Q: I have a small binder of 63 residues and its target, a bacterial DUF3427 domain-containing protein.
Target: MSSDKTNCPIFVNYHKSDDISGTTKYKDGFINKFEFQWMSKSKRTLKSPDVITIRENKIRLPLFIKKSNDEGTDFYYMGDVQPIDSSFKNDKLKDDKGKDVNVVTLVFKMNVPVEDNLYNYLTEANI
Starting binder: QSFLEEFLEDFDIPEITIRIPPKRDGRPKVIHLEGDNYEEFQKKLQEFLNKYKNFEELREELR

Structure prediction before any mutation:
Amino acid sequence: MSSDKTNCPIFVNYHKSDDISGTTKYKDGFINKFEFQWMSKSKRTLKSPDVITIRENKIRLPLFIKKSNDEGTDFYYMGDVQPIDSSFKNDKLKDDKGKDVNVVTLVFKMNVPVEDNLYNYLTEANI
Amino acid sequence: QSFLEEFLEDFDIPEITIRIPPKRDGRPKVIHLEGDNYEEFQKKLQEFLNKYKNFEELREELR
């Protein structure tokens, strides 16, 4: 099951957290067309194996982004990204009960910058 | 327990639609991947990724 070590695809639901009040600080999101801030799943630190794999930058990191839950299983293929080593941080997120949960945040550099129309589409709030 | 397997456990669907955006305005190329199980789906996803290693070349083919 884990014998393929040549890539680690990243799947993001861009507007997954729009309903979460009080925790918007750590949403996944574009900083600009060249850089994408990414927050790990809950219960991760800088020492978590999957985080270390990403940070080592020894395998491909293909990025797939879905605008929102309304898009079903439709993902935009964004190409490969590179982690920016200086951006990795241990951080905390409040769960639904107000309890702190460990997460990691980092910034990915896009190998191919996002085209203007797609960028505007993905970043526009899902109303 | 690969990163991919953990991610797919959060999806109930053994299928995705991949939209490959064009270099400029236009319709995205649409590629549907599905499998009867996780292993078949993963195989098809890996075939896609191996075939399309160069994102810029992929977008040019969509002209």
Where does the binder sit?

A: Its first strand pairs with the target strand running through Phe75 and Tyr77, backbone to backbone. Around that strand, binder Phe3, Leu4, Phe7, Ile16, Leu45, Phe48, Leu49 and Phe55 cover a greasy surface that includes target Phe11, Trp38, Pro62, Phe64 and Tyr77. Binder Arg19 adds a salt bridge to target Asp74. Every structure and every verdict here is computed; none comes from a measurement.

Q: Would ordering Leu4Ile, Glu5Arg and Tyr38Glu together give me a better binder than the parent sequence?

A: No, an equivalent binder is predicted, so the parent sequence stays. On helix 1, Leu4 packs against target Phe11, while Ile4 only grazes it. Arg5 gains a salt bridge with target Asp28 and reaches Trp38 and Lys41, where Glu5 has no steady partner. Residue 38, on helix 2, touches nothing either way. The pose shifts and Phe7 loses target Phe11, so gains and losses may offset each other.

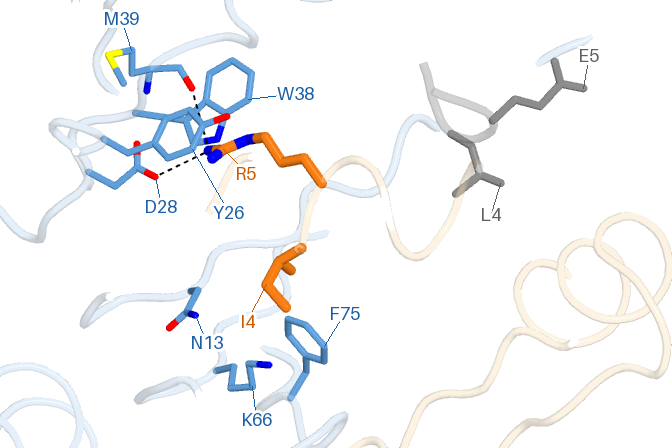
Leu4Ile and Glu5Arg, with the old side chains gray, the new ones orange and target residues including Asp28, Trp38 and Met39 blue. These views use one predicted model apiece and draw its polar contacts as dashes; the text counts only contacts that most of the models share.

Q: What is the expected binding outcome of Phe7Tyr?

A: Probably unchanged binding, and the parent sequence is kept. Phe7, on helix 1, packs against target Phe11; Tyr7 packs against target Phe75 instead. Both side chains are aromatic, which may be why one contact can stand in for the other.

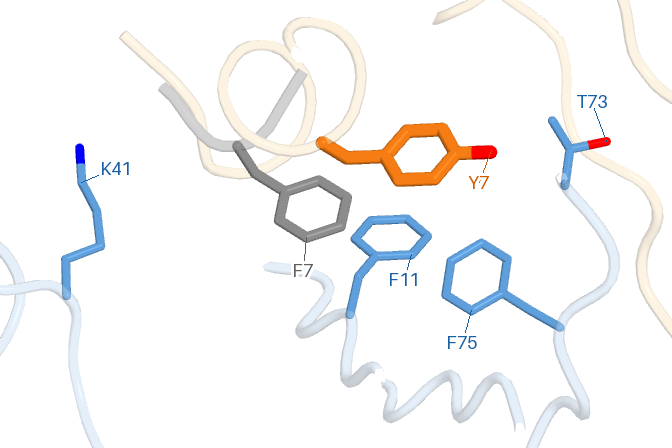
Phe7Tyr, shown near target Phe11, Lys41, Thr73 and Phe75.

Q: Should Ile16Asn be considered a gain-of-binding variant?

A: No, it is predicted to lose binding, and the parent sequence stays. Ile16 sits on the pairing strand and packs against target Phe11 and Phe75. Asn16 barely meets Phe75. A polar side chain is likely a poor match for two aromatic rings. The pose also moves: Leu4 and Leu45 pick up target Pro9, but Phe48 loses Phe64.

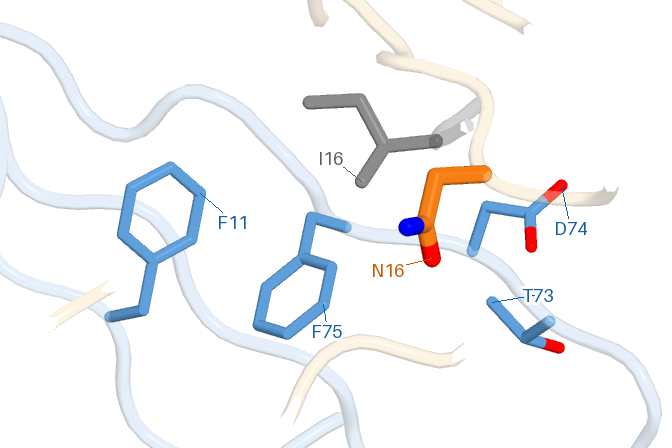
Ile16Asn, shown near target Phe11, Thr73, Asp74 and Phe75.

Q: Say whether Ser2Asn, Glu15Gln and Glu56Asp, made together, raise binding.

A: They don't; predicted binding is flat, and the parent sequence carries on. Residues 2 and 15 make only marginal contacts before the step, and little changes there. On helix 3, Glu56 packs against target Val112, and the shorter Asp56 hardly reaches it. Lys53 gains a contact with target Arg60. These are all small changes at the rim, which fits a flat result.

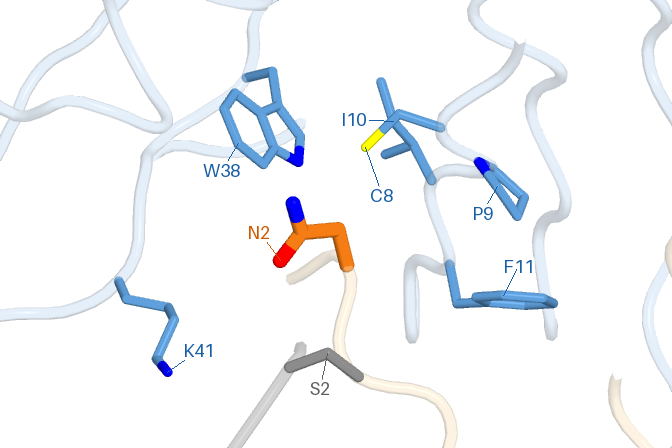
Ser2Asn, with the old binder laid onto the new pose, near target residues including Cys8, Trp38 and Lys41.

Q: Would ordering Pro14Lys, Arg19Lys and Asp25Ser together give me a better binder than I have now?

A: No, the prediction is an equivalent binder, so the parent sequence remains. Lys19 keeps everything Arg19 has: the salt bridge with target Asp74, the packing on Asp74 and Tyr76, and the backbone pairing with Phe75 and Tyr77. Both carry a positive charge, which probably explains the match. Asp25 gives up a hydrogen bond to target Asn117 but also an unfavorable closeness to Glu115. Residue 14 touches nothing before or after.

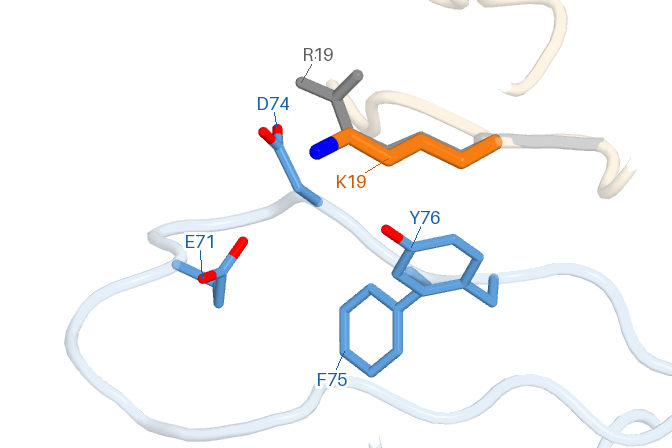
Arg19Lys, shown near target Glu71, Asp74, Phe75 and Tyr76.

Q: What is the expected binding outcome of Leu4Phe, Arg19Lys and Gln42Tyr together?

A: Probably improved binding, so this triple becomes the new parent sequence. Lys19 again keeps the contacts of Arg19. Phe4 loses its hold on target Phe11, and Tyr42, on helix 2, only brushes target Thr6 and Asn7. The gains lie elsewhere: Glu9 forms a salt bridge with target Lys41, and binder residues Asp10 and Phe11 pack against target Phe11. Phe48 loses Phe64. The new contacts may help, but which swap brings them is unresolved.

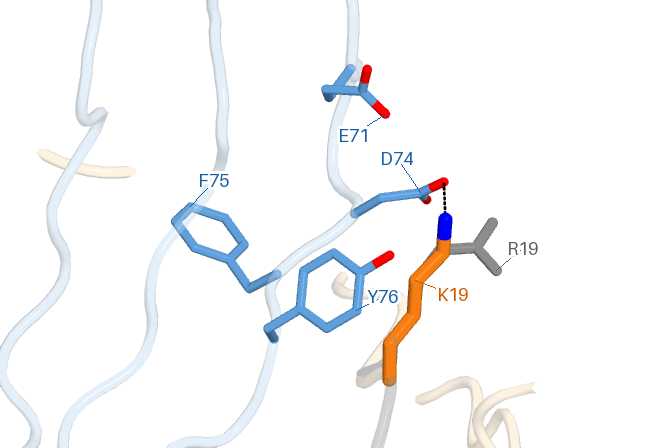
Arg19Lys in this triple, shown near target Glu71, Asp74, Phe75 and Tyr76.

Q: Should Glu9Leu be considered a gain-of-binding variant?

A: No, binding is predicted to be neutral, and the parent sequence stays. Leu9 cannot keep the salt bridge that Glu9 makes with target Lys41, and it finds no steady contact of its own. Asp10 also loses target Phe11, and Ile13 loses Thr73. The flat result suggests that this salt bridge contributes little by itself.

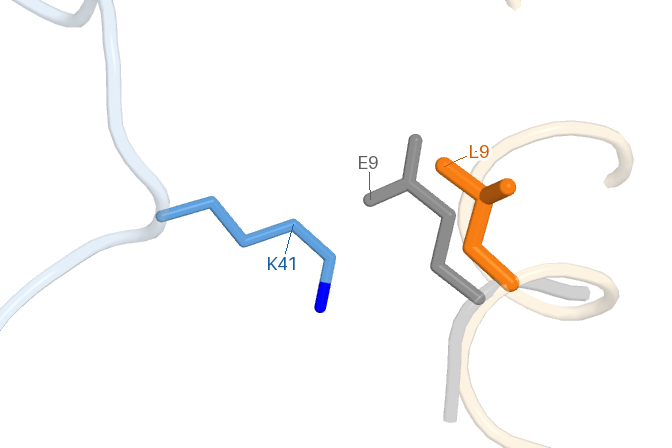
Glu9Leu, shown near target Lys41.

Q: Say whether Lys19Val, Pro28Val and Phe55Val together raise binding.

A: They don't; they are predicted to lower it, so the parent sequence is retained. Val19 keeps the backbone pairing and packs along the target strand, but an uncharged side chain cannot hold the salt bridge with Asp74. Val28 loses the contact Pro28 makes with target Tyr76. Val55, on helix 3, still meets Tyr77, Gly79 and Val112 but drops Met78. Any of these losses could matter; the step doesn't separate them.

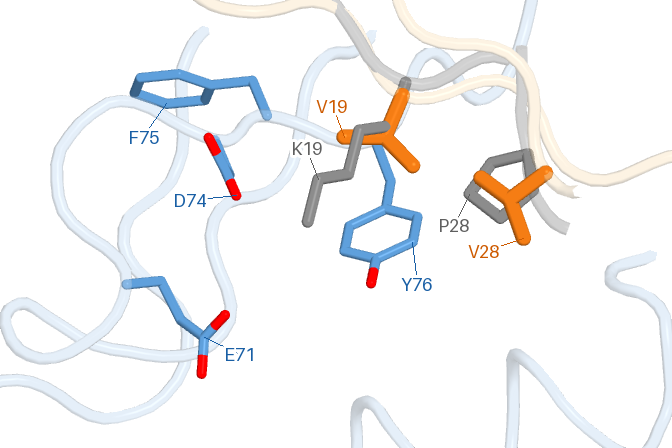
Lys19Val and Pro28Val, shown near target Glu71, Asp74, Phe75 and Tyr76.

Q: Would ordering Arg59Phe give me a better binder than the parent sequence?

A: No, a worse binder is predicted, and the parent sequence holds. Arg59, on helix 3, forms a salt bridge with target Glu115. Phe59 has no charge to offer and meets nothing steadily. Glu9 also loses its salt bridge with Lys41, and Pro28 loses Tyr76, though Phe48 regains Phe64. The lost charge pair is a plausible cause.

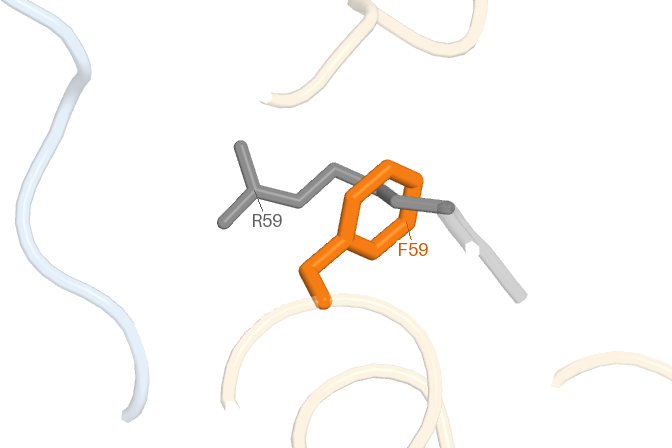
Arg59Phe, with the old binder laid onto the new pose and no target residue close enough to be drawn.

Q: What is the expected binding outcome of Glu9Trp, Pro28Tyr and Leu49Gln together?

A: Probably diminished binding, so the parent sequence stays. Leu49, on helix 2, packs against target Asn7, Pro9, Pro62, Phe64 and Tyr77. Gln49 loses Pro9 and trades its packing on Tyr77 for a hydrogen bond, while its backbone bond to Arg60 survives. Trp9 loses the salt bridge with Lys41, and Tyr28 still packs on Tyr76. A polar group in a greasy pocket is a likely cost, though the three swaps can't be told apart.

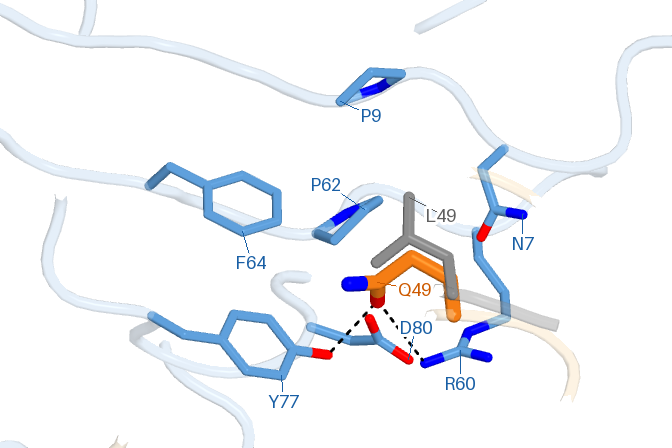
Leu49Gln, shown near target residues including Pro9, Pro62, Phe64 and Tyr77.

Q: Should Ile16Trp, Lys19Asn and Leu58Phe, taken together, be considered a gain-of-binding variant?

A: No, the triple is predicted to lose binding, and by a wide margin; the parent sequence is unchanged. Trp16 actually touches more of the target, adding Phe11 and Thr73 to Phe75. Asn19 keeps the backbone pairing but, being uncharged, loses the salt bridge with Asp74. Phe58, on helix 3, loses the contact Leu58 makes with Tyr77. Those two losses may contribute, but the drop can't be assigned to one swap.

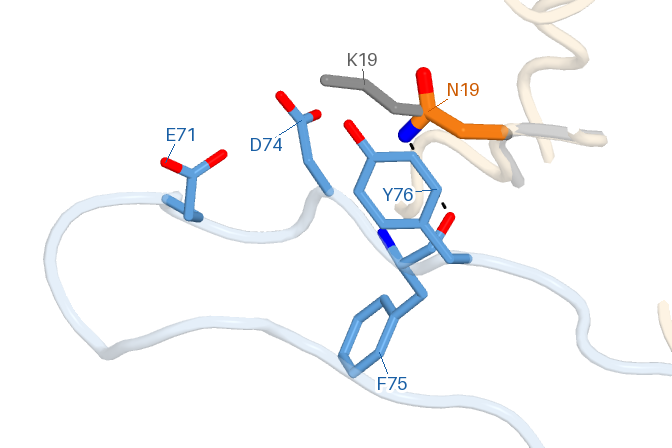
Lys19Asn, shown near target Glu71, Asp74, Phe75 and Tyr76.

Q: Say whether Phe3Ile raises binding.

A: It doesn't; predicted binding is flat, and the parent sequence stays. Phe3, near the start of helix 1, packs against target Cys8, Thr53 and Ile59. The smaller Ile3 keeps only Cys8. It is still greasy, which may be enough at this edge.

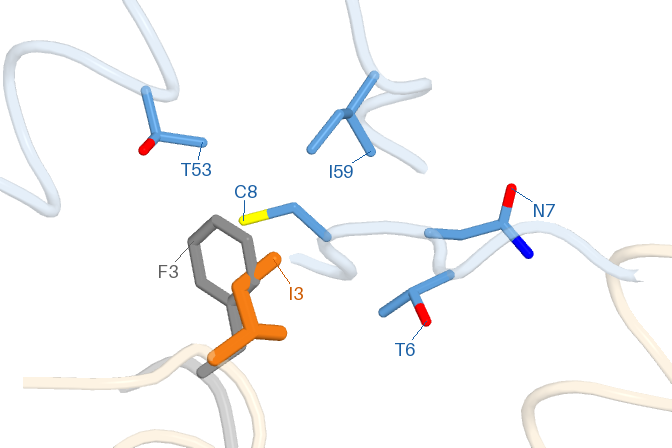
Phe3Ile, shown near target Thr6, Asn7, Cys8, Thr53 and Ile59.

Q: Would ordering Phe3Leu, Glu6Asp and Ile16Leu together give me a better binder than I have now?

A: No, a worse binder is the prediction, so the parent sequence remains. Leu3 moves to target Asp50, leaving Cys8, Thr53 and Ile59. Asp6 pairs with Lys41 but loses the salt bridge Glu6 makes with Arg44, perhaps because it is shorter. Leu16 keeps Phe75 and adds Phe11. Asp10 loses its own salt bridge with Lys41. The blame can't be divided among the three.

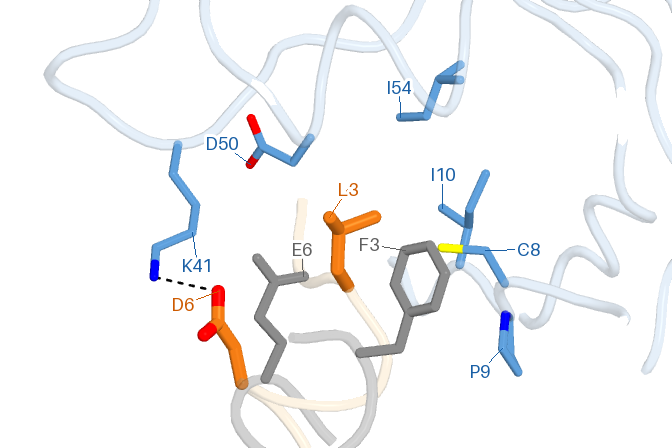
Phe3Leu and Glu6Asp, with the old binder laid onto the new pose, near target residues including Cys8, Lys41 and Asp50.

Q: What is the expected binding outcome of Tyr52Trp?

A: Probably improved binding, and Trp52 joins the parent sequence. Residue 52 lies in the loop after helix 2. Tyr52 and Trp52 alike only skim target Arg60 and Tyr77, so the contacts don't explain the gain.

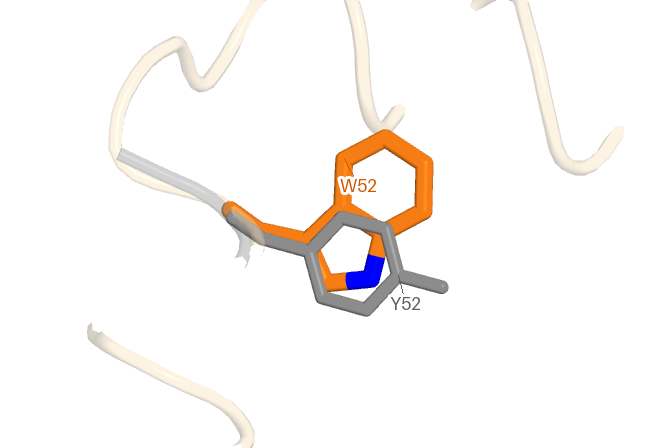
Tyr52Trp, with no target residue close enough to be drawn.

Q: Should Leu8Phe, Ile16Leu and Pro21Leu together be considered a gain-of-binding variant?

A: No, the triple is predicted to lose binding, and the parent sequence stays. Residue 8 has no steady contact in either form. Leu16 again adds Phe11 to Phe75. Leu21 leaves target Leu118 for Glu115, a greasy side chain now beside a charge, which may be unhelpful. Glu6 also loses its salt bridge with Arg44. No single swap can be held responsible.

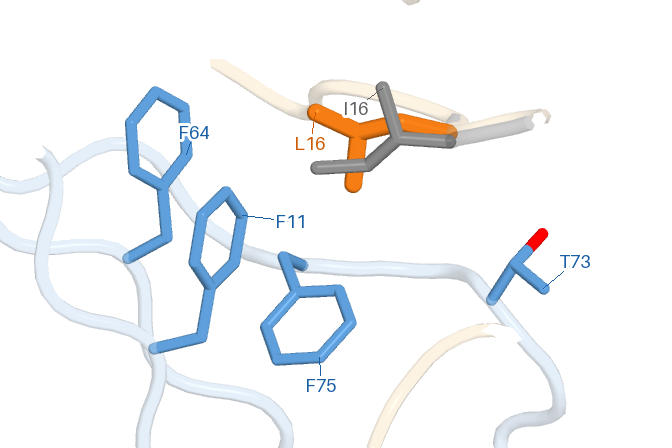
Ile16Leu, shown near target Phe11, Phe64, Thr73 and Phe75.

Q: Say whether Gln1Ser raises binding.

A: It doesn't; binding is predicted to be flat, and the parent sequence is kept. Residue 1 is at the chain's loose start and has no steady contact as Gln or Ser, which fits the result. Asp25 gains a hydrogen bond to target Asn117, with no visible benefit.

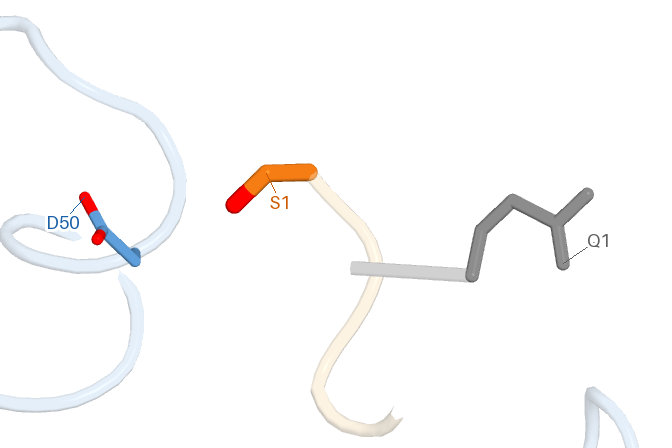
Gln1Ser, with the old binder laid onto the new pose, near target Asp50.

Q: Would ordering Ile20Val give me a better binder than the parent sequence?

A: No, a worse binder is predicted, so the parent sequence stands. Residue 20 is on the pairing strand but has no steady target contact in either form. Around it, Asp10 loses target Phe11, Ile13 loses Thr73 and Leu49 loses Asn7, while Arg59 gains a salt bridge with Glu115. Why so small a trim has this effect isn't clear from the contacts.

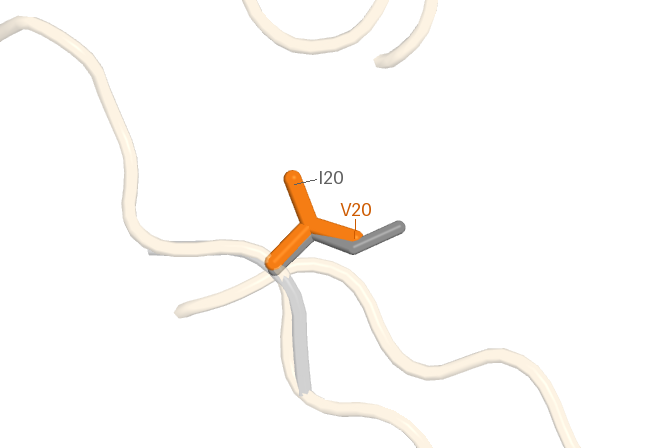
Ile20Val, with no target residue close enough to be drawn.

Q: Which design is best overall, then?

A: The parent sequence as it now stands, carrying Leu4Phe, Arg19Lys, Gln42Tyr and Tyr52Trp. It is predicted to be far better than the start.
Final binder: QSFFEEFLEDFDIPEITIKIPPKRDGRPKVIHLEGDNYEEFYKKLQEFLNKWKNFEELREELR

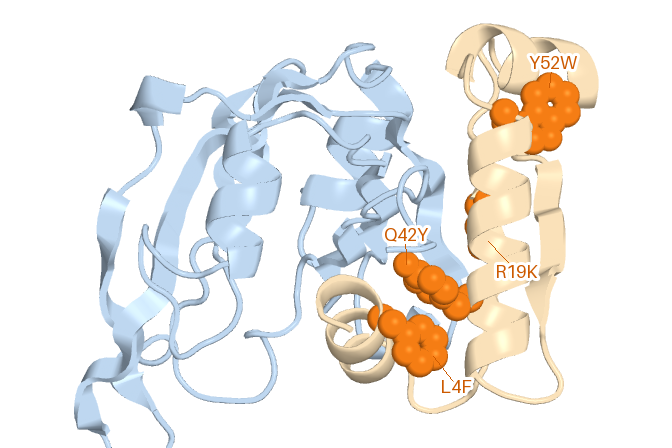
The whole final complex, with the target pale blue, the binder pale orange and the side chains that differ from the start as orange spheres.

Q: What does this target want from a binder?

A: The predictions favor a strand paired with target residues 73 to 77, flanked by greasy side chains. Position 16 does best as Ile: Asn alone lowers predicted binding, and Leu and Trp appear only in losing combinations, despite touching more. Position 19 wants a positive charge facing Asp74. Arg and Lys look interchangeable, while Val and Asn come only in groups that fare worse.

Leu49, Phe55 and Leu58 fill the greasy patch around Tyr77. Replacing them coincides with losses, but always alongside other swaps. Position 7 accepts Phe or Tyr, and position 3 accepts Phe or Ile. Keep Ile20 and Arg59, since changing either alone lowers predicted binding, and keep Trp52, even though its benefit is unexplained. Glu9 is less critical, as Leu does equally well there.

Avoid polar side chains against the aromatic surface and uncharged ones opposite Asp74. Don't judge a swap by its number of contacts alone, either.